# Reshaping an antibody Fv against a HicB-like antitoxin

A lone cysteine sits on a short strand of our target, a bacterial HicB-like antitoxin domain protein. That strand, the loop before it and an acidic helix with a hydrophobic face make up most of the site for an antibody Fv.

Target sequence: MKGKYKIIIEWSQEDNAFVVSLPDIEVMQPCTHGESYQEALENAQDVLELLEEVYKQEEKSLPQPTFYG

Starting Fv: VH: EVQLVQSGAEVKKPGASVKVSCKASGYSFRDYNMHWVRQAPGQGLEWIGYIWVIPGLATYRRKFQGRVTMTADTSTSTVYMELSSLRSEDTAVYYCARNPRRHAYFDYWGQGTLVTVSS VL: DVQVTQSPSSLSASVGDRVTITCRSSQSLLDSDGKNYLSWYLHKPGKAPQLLIYEASNRHSGVPDRFSGSGSGTDFTLTISSLQPEDFATYYCQQSVYRQWTFGQGTKVEIK

The structures and binding effects here, however plausible, are computed rather than measured. Binder residues carry HC or LC for heavy or light chain, and unprefixed residues are the target's. Numbering runs sequentially along each chain, without an antibody scheme. Each candidate is made from, and compared with, the best design so far, called the reference.

## 1. HC H103R

HC His103, in CDR-H3, has no lasting contact with the target. The H103R variant is predicted to keep its affinity. Arginine finds no steady partner either, and the reference stays.

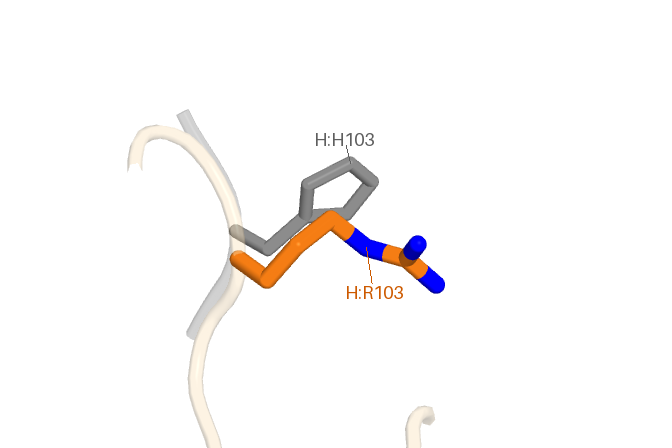
HC H103R, old side chain gray and new orange, with no target residue (blue in other close-ups) near enough to draw. These views use one predicted model apiece and draw its polar contacts as dashes; the text goes by what most predictions agree on, which may be fewer bonds.

## 2. HC W52L

HC Trp52, in CDR-H2, lies against Asp46, Val47 and Leu50 on the helix. The computed verdict on W52L is neutral. Leucine still covers Val47 and Leu50, while HC Thr59 trades Glu53 for Leu50 and Gln57, and HC Arg102 loses its hydrogen bond to Asn43. A smaller hydrophobe seems adequate in this background, but tryptophan is retained.

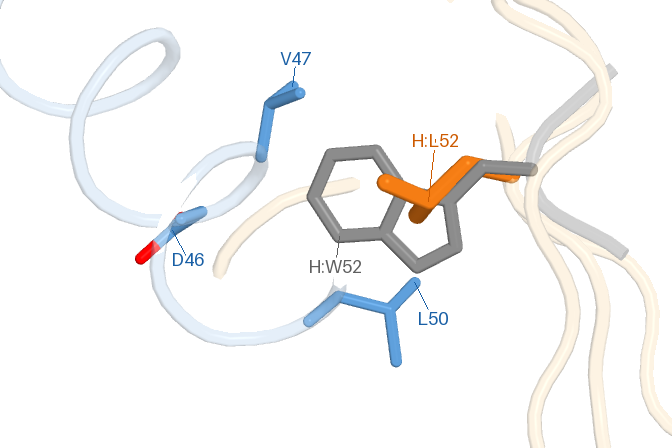
HC W52L beside target Asp46, Val47 and Leu50.

## 3. HC P55M

HC Pro55, also in CDR-H2, nestles among Val27, Met28, Cys31 and Val47. P55M is a predicted regression from the reference. The candidate cannot be placed reliably on the target, so crowding by the longer side chain is only a guess.

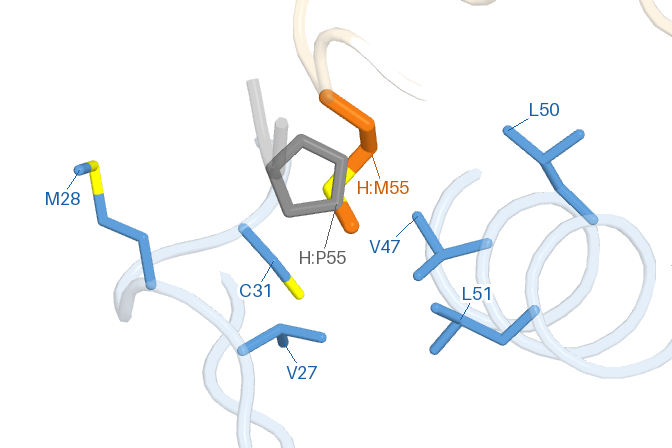
HC P55M among target Val27, Met28, Cys31, Val47, Leu50 and Leu51.

## 4. HC A58V

HC Ala58 only grazes Val54 and Gln57 near the helix's end. The A58V variant is expected to engage the target less strongly than the reference does. No trustworthy binding arrangement emerges; perhaps this stretch of CDR-H2 lacks room for a branched side chain.

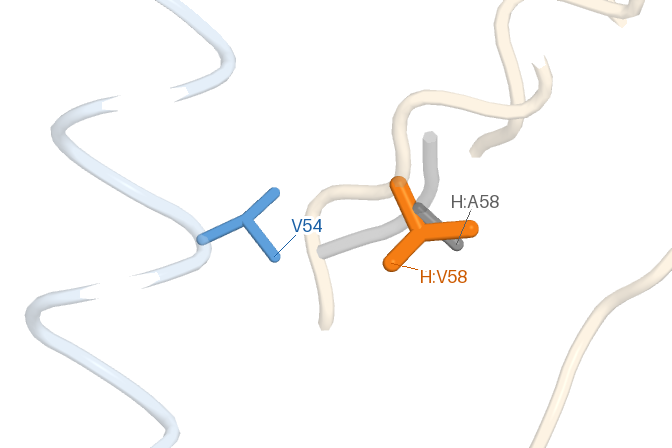
HC A58V laid onto the earlier design's pose, beside target Val54.

## 5. HC I54E/P55A/H103R

HC Ile54 rests on Met28 and Cys31, HC Pro55 fills its hydrophobic niche, and HC His103 has no steady partner. Together these mutations give a large predicted gain in affinity, and all three enter the reference.

HC Glu54 lies along Cys31, Thr32 and His33, hydrogen bonding to the latter two. HC Ala55 touches Cys31 and forms a main-chain hydrogen bond with the Met28 backbone. HC Trp52 leaves Leu50 for Thr32 and Asn43 and bonds to the Cys31 backbone, while HC Arg30 stops leaning on His33.

Glutamate offers the strand hydrogen-bond acceptors, and alanine has the backbone NH that proline lacks. Both plausibly help, though neither is isolated here; H103R alone was neutral.

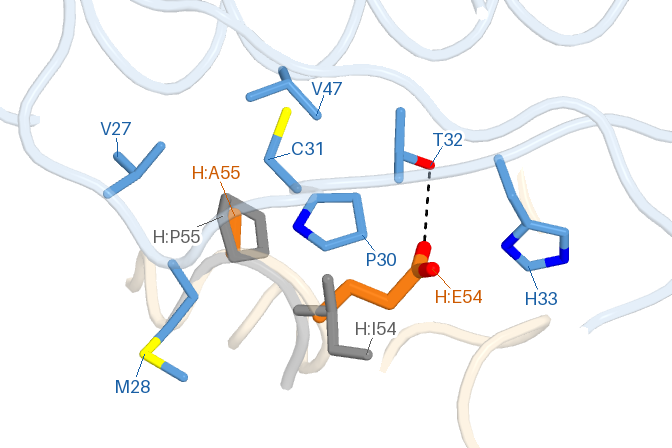
HC I54E/P55A with target residues including Met28, Cys31, Thr32 and His33.

## 6. HC E54N/A55M/T59I

HC Glu54 and HC Ala55 hold the strand and preceding loop, while HC Thr59 touches Leu50 and hydrogen bonds to Gln57. Replacing all three badly hurts predicted binding. There is no dependable pose for assigning blame, although methionine at HC position 55 also fared poorly alone.

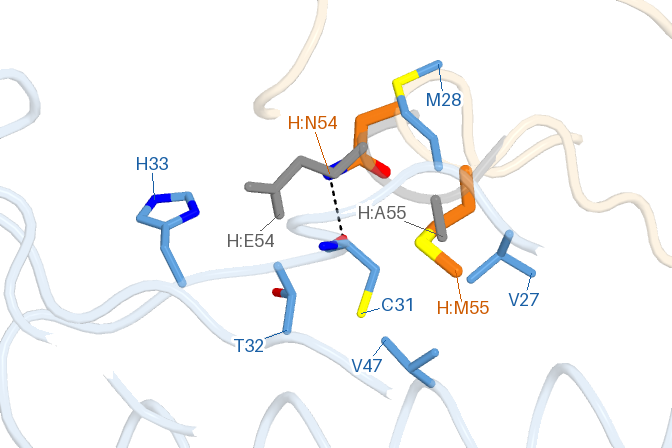
HC E54N/A55M near target Met28, Cys31, Thr32 and His33.

## 7. HC D31S

HC Asp31, in CDR-H1, hydrogen bonds to His33. The D31S variant gains a great deal of predicted affinity and becomes the reference. Serine keeps that bond, and LC Arg99 loses a salt bridge to Glu53, so the contacts do not explain the gain. Shedding negative charge near an acidic target may.

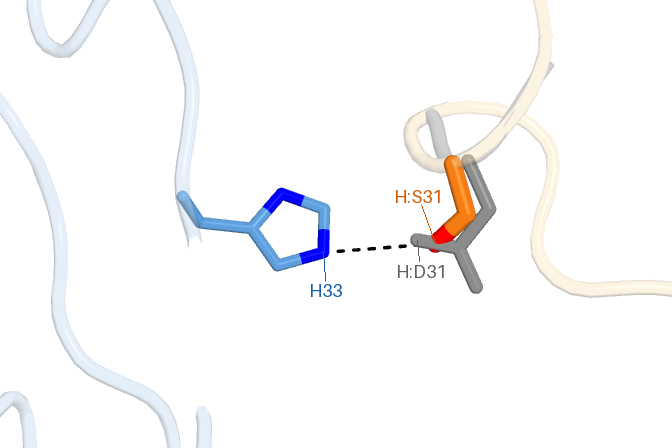
HC D31S beside target His33.

## 8. HC Y105P

HC Tyr105, in CDR-H3, makes no persistent target contact. For Y105P, the computed verdict is a loss. Proline makes none either, but HC Glu54 and HC Arg101 lose their bonds to Thr32, and HC Trp52 slips from Asn43 to Leu50. New salt bridges, HC Arg101 to Glu39 and HC Arg102 to Glu49, apparently cannot compensate. Proline probably reshapes the loop.

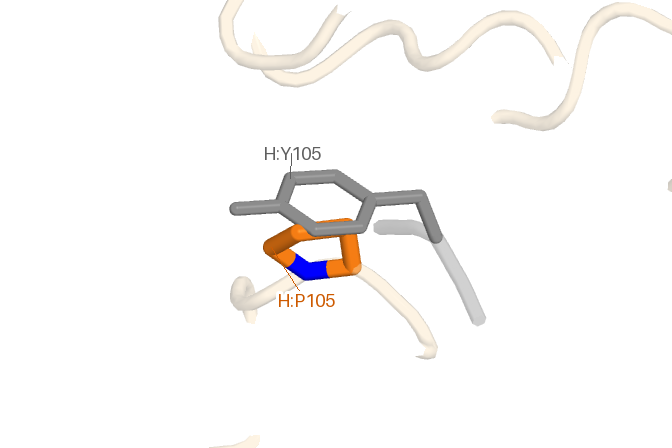
HC Y105P, with no target residue close enough to show.

## 9. LC Y98D

LC Tyr98, in CDR-L3, has no stable partner on the target. Y98D is a predicted improvement on the reference and is carried forward. Aspartate also has no partner, leaving the result unexplained, and its negative charge warns against a simple net-charge argument.

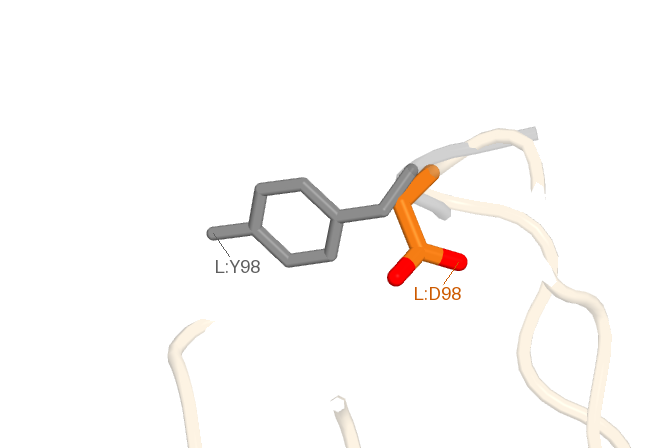
LC Y98D, with no target residue within drawing range.

## 10. HC L57I

HC Leu57, in CDR-H2, spans Val27, Leu50, Leu51 and Val54. The L57I variant is modelled as engaging less strongly than the reference. Isoleucine reaches only the two leucines, although HC Arg102 adds contacts with Glu39 and Glu42. Branching nearer the backbone seems to fit this hydrophobic patch less well.

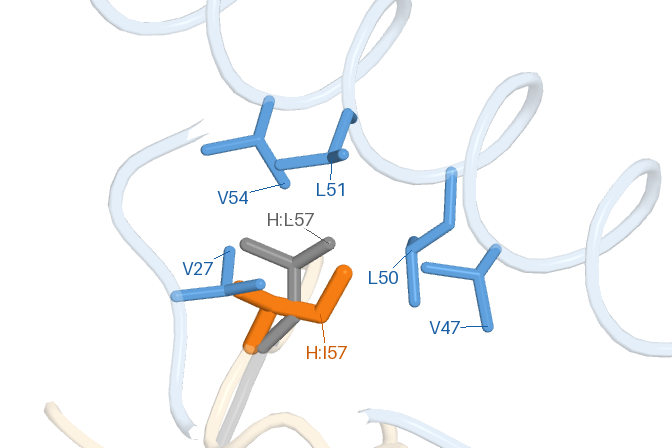
HC L57I against target Val27, Val47, Leu50, Leu51 and Val54.

## 11. HC Y50G/L57Y/R102K

HC Tyr50 leans on Leu50, HC Leu57 covers the hydrophobic patch, and HC Arg102 forms salt bridges with Glu42 and Asp46 and a hydrogen bond with Asn43. This candidate shows a large predicted loss of affinity. Its placement is uncertain, and a cavity from glycine, crowding by tyrosine or the missing guanidinium could each contribute.

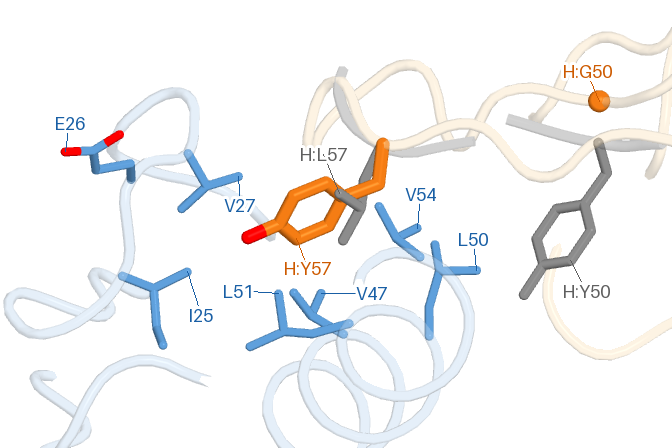
HC Y50G/L57Y with target residues including Val27, Leu50, Leu51 and Val54.

## 12. HC R101T

Consider R101T, which replaces the CDR-H3 arginine that hydrogen bonds to Thr32. It hurts predicted binding. Threonine merely brushes Asn43, HC Trp52 and HC Glu54 lose their own bonds to Thr32, and HC Arg102 loses its bond to Asn43. HC Arg101 appears to support a shared network.

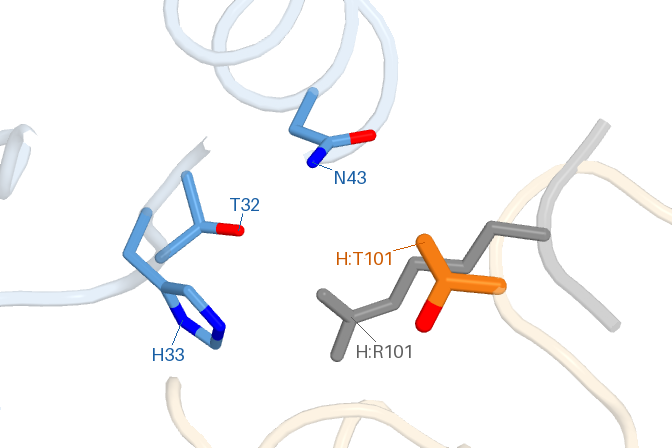
HC R101T near target Thr32, His33 and Asn43.

## 13. HC E54D

HC Glu54 lies on Cys31 and Thr32 and bonds to Thr32 and His33. The E54D variant loses predicted affinity. Aspartate keeps the packing but neither hydrogen bond. With charge unchanged, the likely problem is a reach one methylene too short.

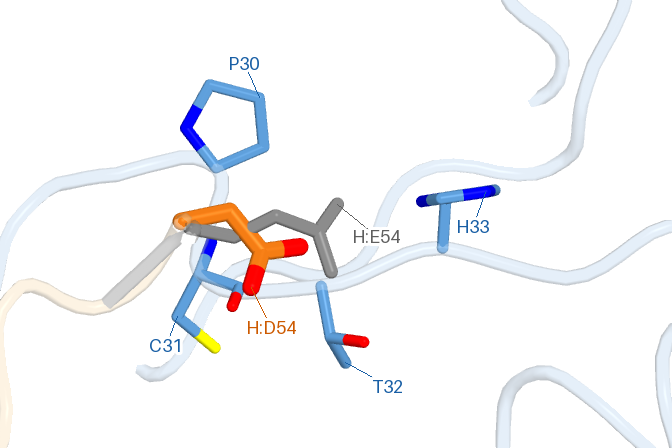
HC E54D along target Pro30, Cys31, Thr32 and His33.

## 14. HC A55I

HC Ala55 touches Cys31 and, in this reference, pairs its backbone with those of Met28 and Cys31. The computed verdict on A55I is a loss. Isoleucine still touches Cys31, but the backbone pairing disappears. HC Trp52 loses its strand hydrogen bonds and HC Leu57 leaves Val27, despite some new contacts elsewhere. Bulk probably pushes the main chains apart, consistent with the methionine candidates.

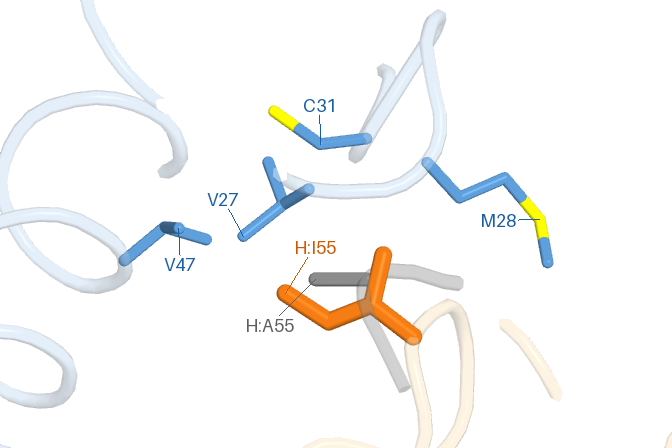
HC A55I among target Val27, Met28, Cys31 and Val47.

## 15. HC Y50W

HC Tyr50, in CDR-H2, contacts only Leu50. Y50W brings essentially no predicted change from the reference. Tryptophan makes the same contact, suggesting that either ring suffices, and tyrosine stays.

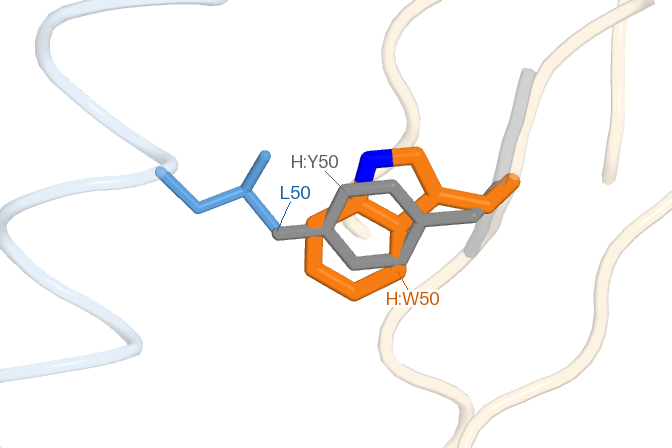
HC Y50W beside target Leu50.

## 16. HC R101Q

Here glutamine replaces HC Arg101, a partner of Thr32. The variant is expected to engage less strongly than the reference. Glutamine bonds to Asn43 instead, and HC Trp52 and HC Glu54 again lose their Thr32 bonds. A substitute bond to the helix seems a poor exchange for that network.

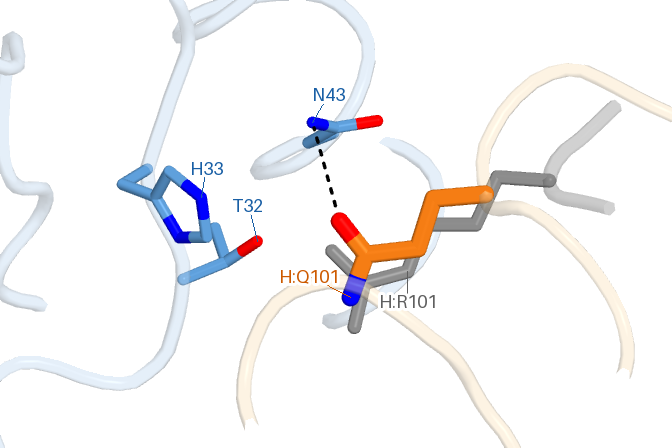
HC R101Q near target Thr32, His33 and Asn43.

## 17. HC R101N

This mutation puts a shorter amide in place of HC Arg101 and its bond to Thr32. Predicted affinity falls sharply. Asparagine hardly reaches Asn43, and the same bonds to Thr32 disappear. Arginine's length and charge probably matter, but the contacts do not explain why asparagine costs more than threonine.

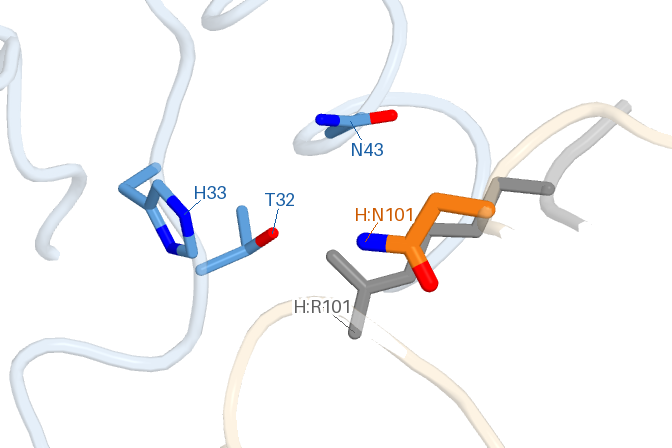
HC R101N near target Thr32, His33 and Asn43.

## The resulting design

The best design is candidate 9, carrying HC D31S/I54E/P55A/H103R and LC Y98D. It is predicted to bind far better than the starting Fv, with a confidently modelled interface.

Final Fv: VH: EVQLVQSGAEVKKPGASVKVSCKASGYSFRSYNMHWVRQAPGQGLEWIGYIWVEAGLATYRRKFQGRVTMTADTSTSTVYMELSSLRSEDTAVYYCARNPRRRAYFDYWGQGTLVTVSS VL: DVQVTQSPSSLSASVGDRVTITCRSSQSLLDSDGKNYLSWYLHKPGKAPQLLIYEASNRHSGVPDRFSGSGSGTDFTLTISSLQPEDFATYYCQQSVDRQWTFGQGTKVEIK

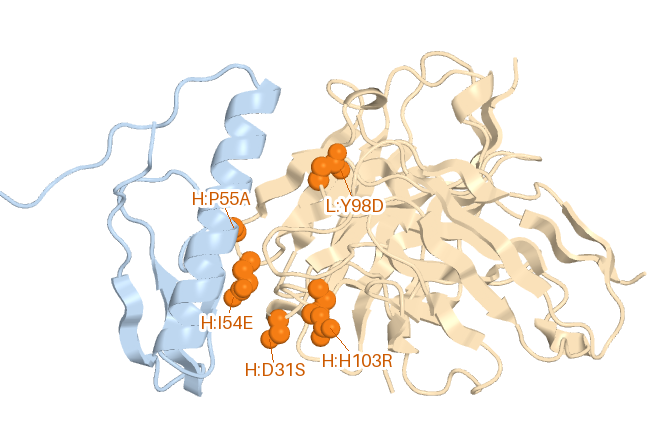
The final complex, target pale blue and binder pale orange, with side chains that differ from the start as orange spheres.

## What this target wants

The predictions favor close polar contact with the strand from Cys31 to His33. That means glutamate's reach at HC position 54, a small alanine at HC 55 so the backbones can pair, and arginine at HC 101, which joins HC Trp52 and HC Glu54 around Thr32. Beside His33, serine is preferred to aspartate at HC 31.

On the helix, they favor leucine at HC 57 and accept tyrosine or tryptophan at HC 50. HC Arg102 and LC Arg99 meet the acidic side chains, though neither was mutated alone. Aspartate at LC 98 is favored for no visible reason.

They disfavor bulk at HC 55, valine at HC 58, isoleucine at HC 57, proline at HC 105, and shorter side chains at HC 54 or 101. Every candidate seen to break hydrogen bonds to Thr32 is predicted to bind more weakly, even when it gains salt bridges elsewhere.